Engineer: The target is a RidA family protein with this sequence: MVKHVISGPGMEGLPLSEAVRAGDFIFISGMVGFGPDGRIVEGGVAAETDRIMADAADLLKRAGASLADIVKVSICLTDANDFAAFNEAYARYFRKDPPARVSLVADLTIDARVEMDFVAYTGK

The starting minibinder is: SDDSWKLVRFDFRVEKLDDDGEVVGEYDIPPPGAAADEDDPDDLADALEEARAAVVNIVRDHLGDDNVRVVVENIEVDV

Here is the predicted structure of the unmutated complex.
Amino acid sequence: MVKHVISGPGMEGLPLSEAVRAGDFIFISGMVGFGPDGRIVEGGVAAETDRIMADAADLLKRAGASLADIVKVSICLTDANDFAAFNEAYARYFRKDPPARVSLVADLTIDARVEMDFVAYTGK
Amino acid sequence: SDDSWKLVRFDFRVEKLDDDGEVVGEYDIPPPGAAADEDDPDDLADALEEARAAVVNIVRDHLGDDNVRVVVENIEVDV
Repeated sequence: MVKHVISGPGMEGLPLSEAVRAGDFIFISGMVGFGPDGRIVEGGVAAETDRIMADAADLLKRAGASLADIVKVSICLTDANDFAAFNEAYARYFRKDPPARVSLVADLTIDARVEMDFVAYTGK
Repeated sequence: SDDSWKLVRFDFRVEKLDDDGEVVGEYDIPPPGAAADEDDPDDLADALEEARAAVVNIVRDHLGDDNVRVVVENIEVDV
């Protein structure tokens, strides 16, 4: 199986790929809600979730896929009290046939409320 | 079917109002999205209103302003 690396702007020199395609699967690195100024967007976990979902959709589109192809989502929240607000924003993107999911509470390496990673399947 | 379900992104202009209802500024809020059935106009309308409410809640709860107007500027389908 041949690994195809997908890298976006600003990934140079970091020991990670933005995404990796392996066969019918696309593995997406953890995303946080960076705005265009390189800072986490204001508006709490809901705004951060919307930013992450926009970036994931753009990446998947560049890879010839879409959010509908996501089969697994991993979520880390830094505050358990954000779960309800996170879940409300998240649910807007997965209203039909939601992917498998895990959510945890832990500290993040960046000062953000949420980080998400994704696995997409493009096969039939 | 899955073929009619698309990612929709709502481009809102979020206007800050004064006590007289005049526009005095704008907020820069990340555009919310939703999965919606593009073949069902009622589903799309529901998704729009849910996204609008999310923006209002973000501004109220995290930016401290409950006197705003949220105007849809564009609806992007299949983003």

Analyst: All structures and binding outcomes here are predictions from modeled complexes, not measurements.

Engineer: What does Ala35Gln do in the binder's third strand?

Analyst: It is predicted to improve binding. Alanine already makes backbone hydrogen bonds to the target's Arg92 and Arg95 and rests against Tyr93. Glutamine keeps all that, reaches the target's Lys96 and hydrogen bonds to the backbone of Arg95 and Lys96. Its amide probably suits the exposed backbone of this loop. This variant becomes the best design so far.

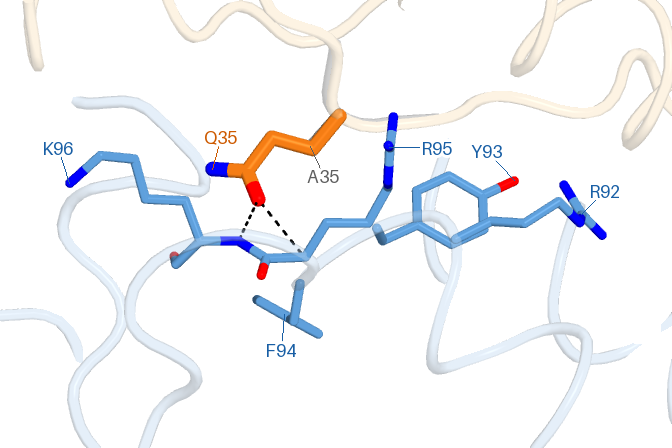
Ala35Gln, with the old side chain in gray, the new one in orange and target residues Arg92 to Lys96 in blue. Here and below, any dashes link polar atoms that lie close in one sampled model; the description keeps to bonds found in a majority of the models.

Engineer: With Gln35 in place, what about His62Tyr in the binder's helix?

Analyst: Predicted binding is about the same. Either ring lies against the target's Gly43 and Gly44, so tyrosine seems to offer this loop nothing new. His62 stays.

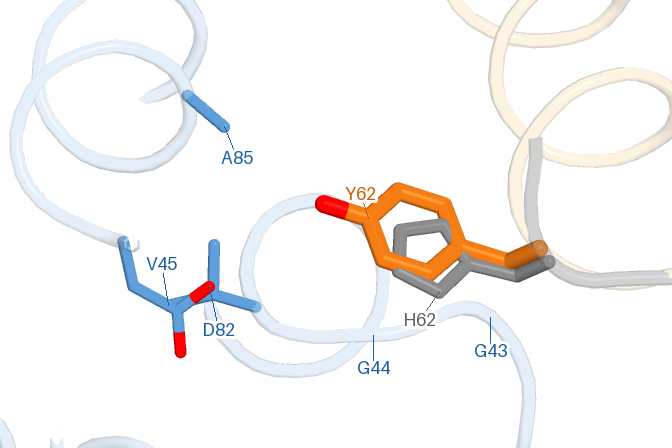
His62Tyr, with target residues including Gly43 and Gly44.

Engineer: And Ile58Trp, a turn earlier in that helix?

Analyst: That is predicted to impair binding severely. Isoleucine fits against the target's Gly43, Ala46 and Ala47. Tryptophan trades Ala46 for Glu42, and both it and the binder's His62 hydrogen bond to the target's Gly43 backbone. Despite those bonds, the indole may be too bulky to sit well against such small residues.

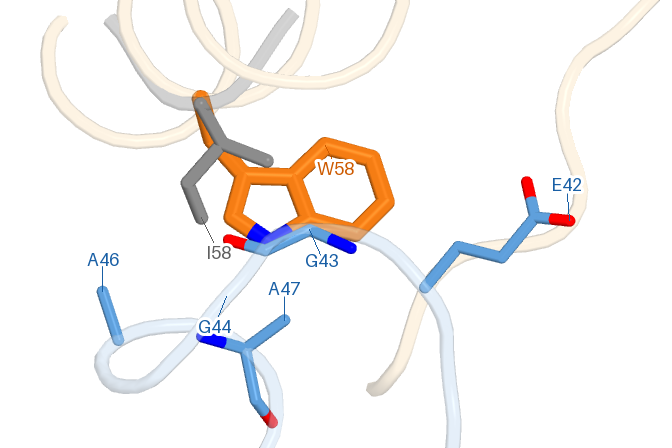
Ile58Trp, with the target's Glu42, Gly43, Ala46 and Ala47.

Engineer: How does Gln35Leu compare with the best design so far?

Analyst: The predicted effect is negative. Leucine retains the bonds made by the binder's backbone and still touches the target's Tyr93 and Lys96, but its side chain cannot hydrogen bond to the backbone of Arg95 and Lys96. That suggests glutamine's polar tip matters beyond the space it fills.

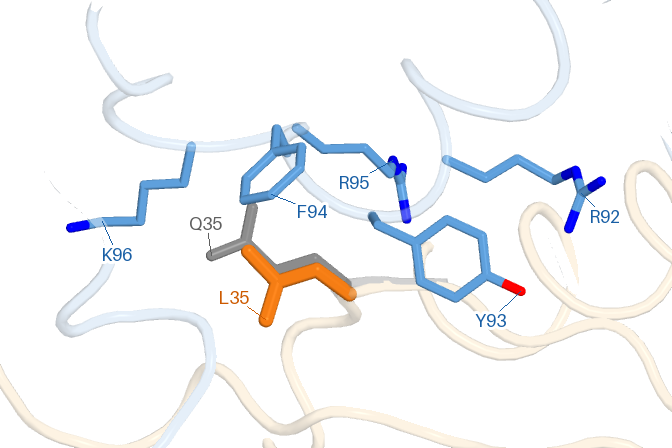
Gln35Leu beside target residues Arg92 to Lys96.

Engineer: What happens with Asp28Asn, in a binder loop?

Analyst: The predicted effect is neutral. Neither residue makes a lasting contact with the target, which probably explains why removing the charge matters so little. Asp28 is retained.

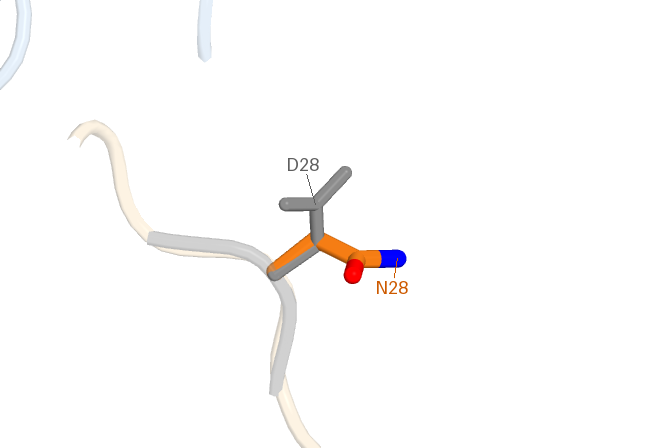
Asp28Asn, with no target residue near enough to show.

Engineer: What does Ile58Gln do in the helix?

Analyst: It leaves predicted binding essentially unchanged. Glutamine meets the target's Gly43, Ala46 and Ala47 just as isoleucine does. Taken with tryptophan, this suggests that moderate size counts for more here than being hydrophobic. The design keeps Ile58.

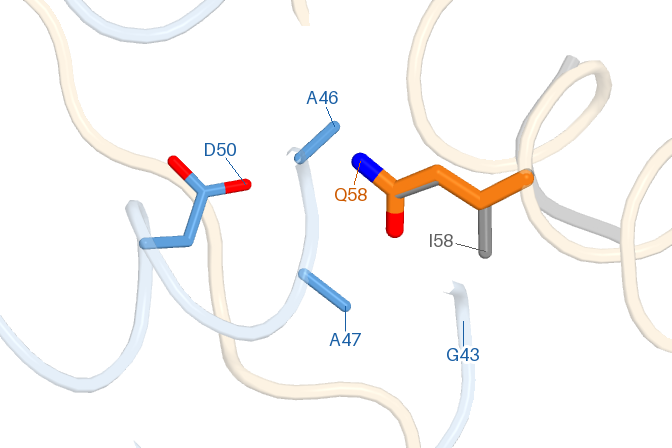
Ile58Gln, with the target's Gly43, Ala46, Ala47 and Asp50.

Engineer: How about Arg9Thr, in the binder's first strand?

Analyst: The substitution is predicted to diminish binding. Arginine forms a salt bridge with Asp58 on a target helix, whereas threonine has no stable partner. It is probably too short to span the gap.

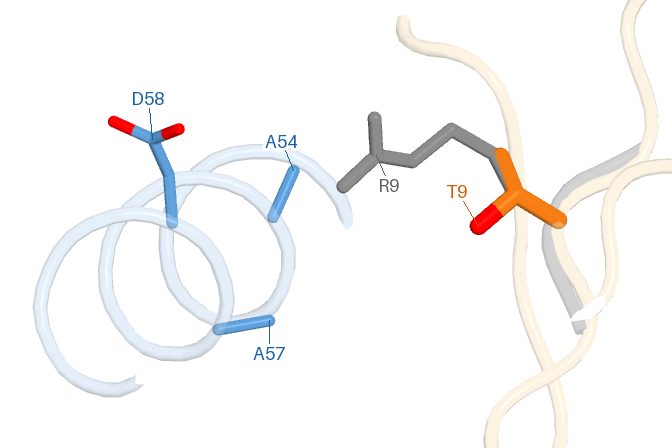
Arg9Thr, with the target's Ala54, Ala57 and Asp58.

Engineer: Back in the third strand, what does Gln35Tyr give?

Analyst: It is predicted to impair binding. Tyrosine preserves the binder's backbone bonds and the contact with the target's Tyr93, but loses the packing against Lys96 and glutamine's hydrogen bonds to that loop. Its hydroxyl, held on a rigid ring, apparently cannot stand in for the flexible amide.

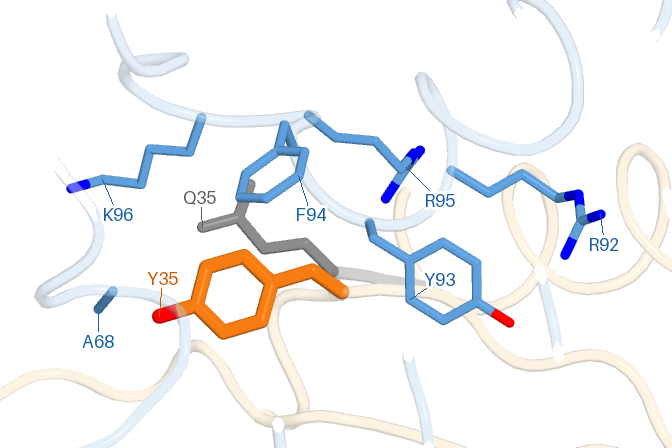
Gln35Tyr, with target residues Ala68 and Arg92 to Lys96.

Engineer: And Asp78Trp, in the loop at the binder's C-terminal end?

Analyst: Its predicted effect is negative. Aspartate only grazes the target's Lys61, while tryptophan lies against the target's Asp58. A large, mostly nonpolar ring may be a poor match for this charged patch.

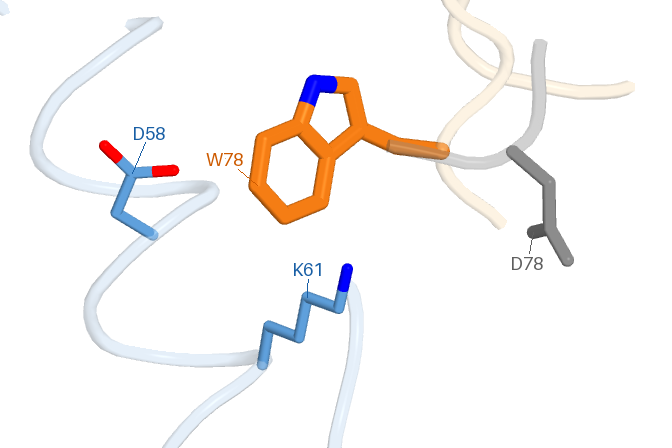
Asp78Trp, with the target's Asp58 and Lys61.

Engineer: What comes of Arg9Met?

Analyst: Predicted binding holds about level, and Arg9 stays. The salt bridge to the target's Asp58 disappears, but methionine settles against Ala54 on the same helix. Since threonine holds on to neither, the requirement may be a side chain long enough to reach the target, with or without a charge.

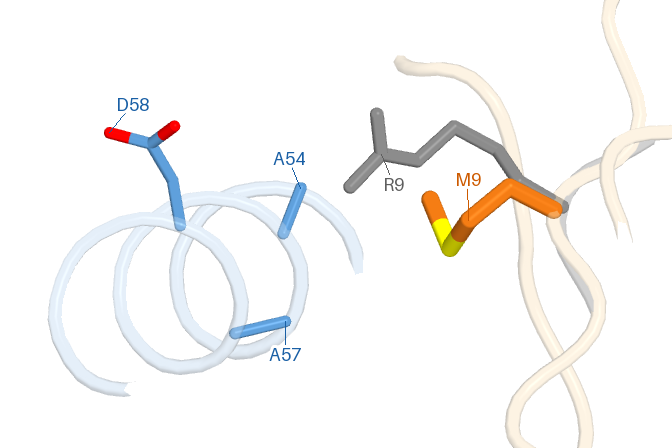
Arg9Met, with the target's Ala54, Ala57 and Asp58.

Engineer: How does Gly33Tyr fare in the third strand?

Analyst: It is predicted to diminish binding sharply. Glycine's backbone hydrogen bonds to the target's Arg92 and Tyr93. Tyrosine keeps only the Arg92 bond and presses against the target's Ala54 and Tyr93. The binder's Pro30 loses the target's Val41 and Ala47, and its Gln35 stops packing against Lys96. New links from binder Glu50 to target Arg95 and binder His62 to target Gly43 evidently do not compensate. The ring likely pushes this stretch out of place.

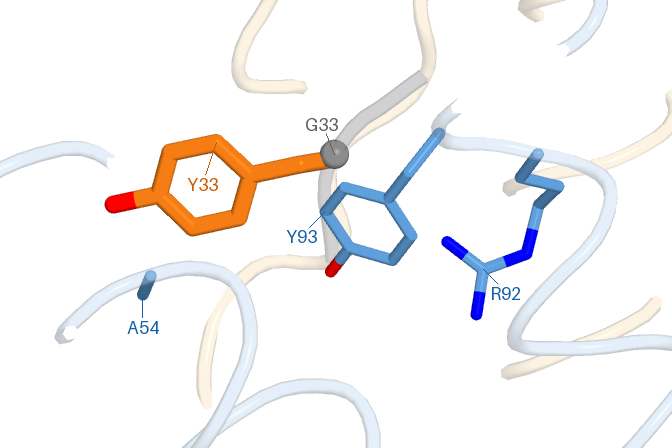
Gly33Tyr, with the target's Ala54, Arg92 and Tyr93.

Engineer: What about a smaller side chain there, Gly33Ser?

Analyst: The predicted effect is negative, though less so than with tyrosine. Serine also touches the target's Tyr93 in place of the backbone bond to it. The binder's Pro30 again leaves the target's Val41 and Ala47, and binder Trp5 comes off target Arg95. Binder Gln35 and Glu50 gain contacts with target Phe94 and Arg95, respectively, yet even this small addition seems to disturb the fit.

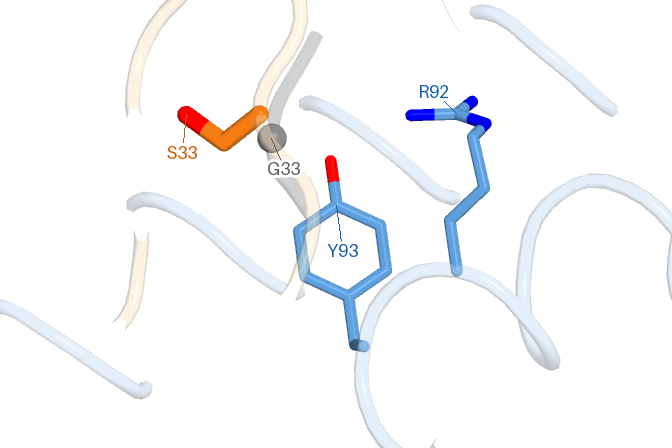
Gly33Ser, with the target's Arg92 and Tyr93.

Engineer: And Gly33Val?

Analyst: Valine is predicted to impair binding greatly. Packing again replaces the backbone bond to the target's Tyr93. The binder's Leu7 loses that tyrosine and its Pro30 loses the same two partners, although binder Glu50 gains a salt bridge with target Arg95. Branching so near the backbone is probably hard to accommodate.

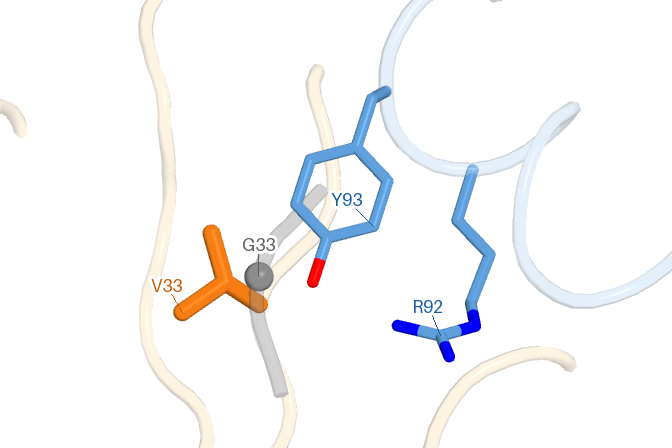
Gly33Val beside the target's Arg92 and Tyr93.

Engineer: Where does Gly33Leu land?

Analyst: Its predicted effect is strongly negative. The binder cannot be placed reliably on the target, so there are no new contacts to interpret. The outcome fits the inference that position 33 has little room for a side chain, and glycine remains.

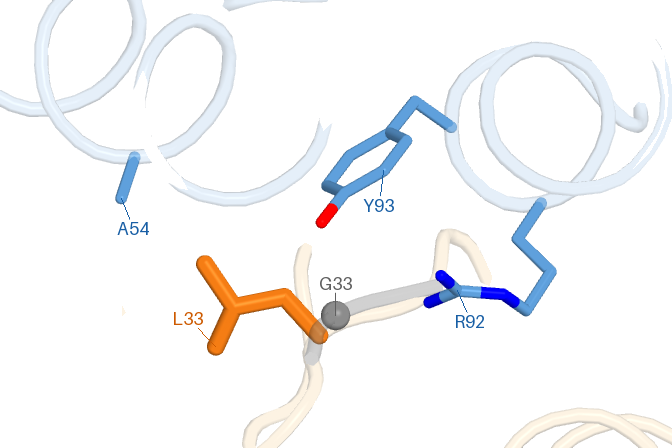
Gly33Leu, with the target's Ala54, Arg92 and Tyr93.

Engineer: What does Ala54Tyr do in the binder's helix?

Analyst: It is predicted to diminish binding. Alanine just brushes the target's Arg92. Tyrosine contacts the target's Ala46 and Asp50, hydrogen bonding to Asp50 and the Ala46 backbone. Binder Pro30 and Gln35 also gain contacts, but binder Glu50, Ile58 and His62 lose theirs with target Arg92, Ala46 and Gly44, respectively. The ring may make its own contacts at the expense of the rest of the helix.

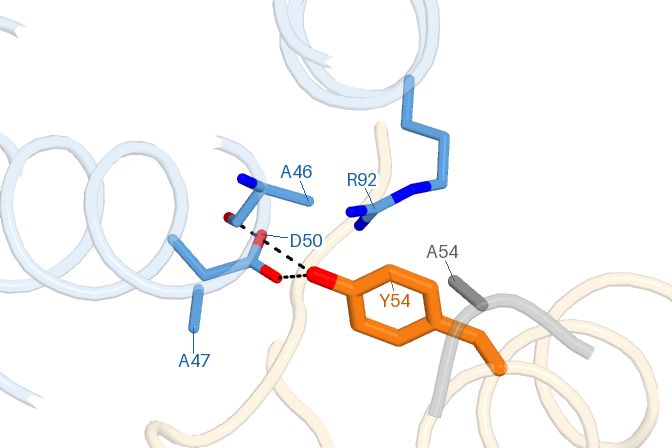
Binder substitution Ala54Tyr, with the target's Ala46, Asp50 and Arg92.

Engineer: How about His62Asp?

Analyst: This variant is predicted to boost binding and becomes the best design so far, carrying both Gln35 and Asp62. Aspartate sits against the target's Gly43 and Gly44, as histidine and tyrosine do. Its smaller size or negative charge might help, but these contacts do not explain the gain.

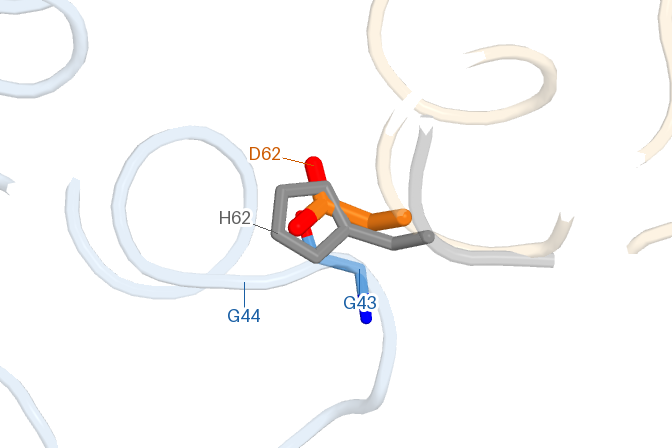
His62Asp, with the target's Gly43 and Gly44.

Engineer: On that background, what does Ala47Leu do in the binder's helix?

Analyst: The predicted effect is positive, and Leu47 joins the best design so far. Alanine has no consistent target contact, while leucine reaches the target's Arg95, plausibly along the nonpolar part of its side chain. The binder's Asp62 also gains a salt bridge with the target's Arg113, so the benefit may come from both sites.

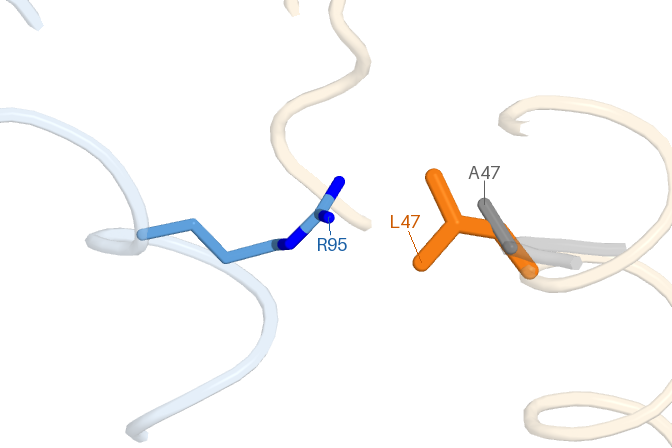
Binder substitution Ala47Leu, with the target's Arg95.

Engineer: And Pro32His, in the loop before the binder's third strand?

Analyst: It is predicted to impair binding. Proline only skims the target's Asp50, Arg92 and Tyr93, whereas histidine lies against Arg92 and hydrogen bonds to it. Binder Pro30, Gln35 and Leu63 pick up contacts, but binder Leu47, Glu50 and Ile58 come away from target Arg95, Arg92 and Ala46, respectively. Replacing the rigid proline may change how the helix sits, and Pro32 stays.

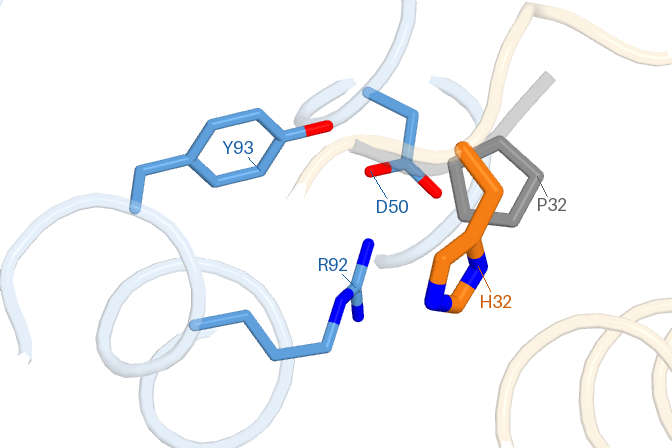
Pro32His, with the target's Asp50, Arg92 and Tyr93.

Engineer: Which design is best overall?

Analyst: The one with Ala35Gln + Ala47Leu + His62Asp. Together these substitutions are predicted to improve binding greatly over the start, and the interface is modeled with confidence.

Its sequence is: SDDSWKLVRFDFRVEKLDDDGEVVGEYDIPPPGAQADEDDPDDLADLLEEARAAVVNIVRDDLGDDNVRVVVENIEVDV

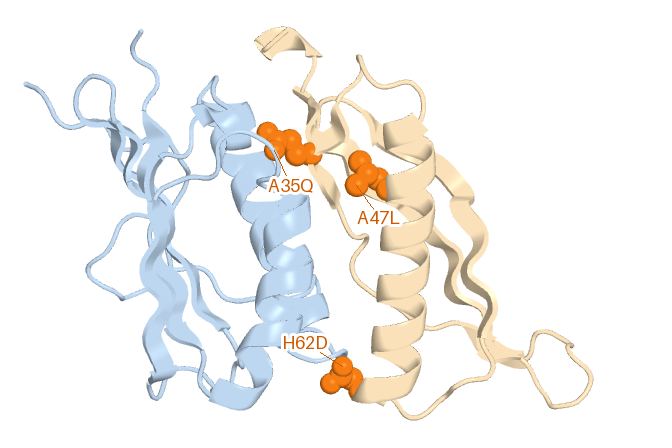
The final complex, with the target in pale blue, the binder in pale orange and side chains that differ from the start as orange spheres.

Engineer: What does this target want from a binder?

Analyst: The predictions favor a strand held close against the target's Arg92 to Lys96. In the binder, that means glycine at 33, apparently to let the backbone approach, and glutamine at 35 to hydrogen bond to the target's backbone. Leucine at 47 adds packing against target Arg95. Binder Asp2 and Asp43 form salt bridges with target Lys96 and Arg95, and binder Trp5, Leu7 and Pro30 supply packing, though no variant tests those five directly.

Elsewhere on the binder, they favor a long side chain at 9, arginine or methionine, a medium one at 58, isoleucine or glutamine, and aspartate at 62, near the target's Gly43 and Arg113.

They disfavor adding a side chain at 33, losing the amide at 35, shortening 9 to threonine, and placing aromatic rings at 32, 54, 58 or 78. Several of those rings make new hydrogen bonds while displacing existing contacts, so a substitution is best judged across the whole interface.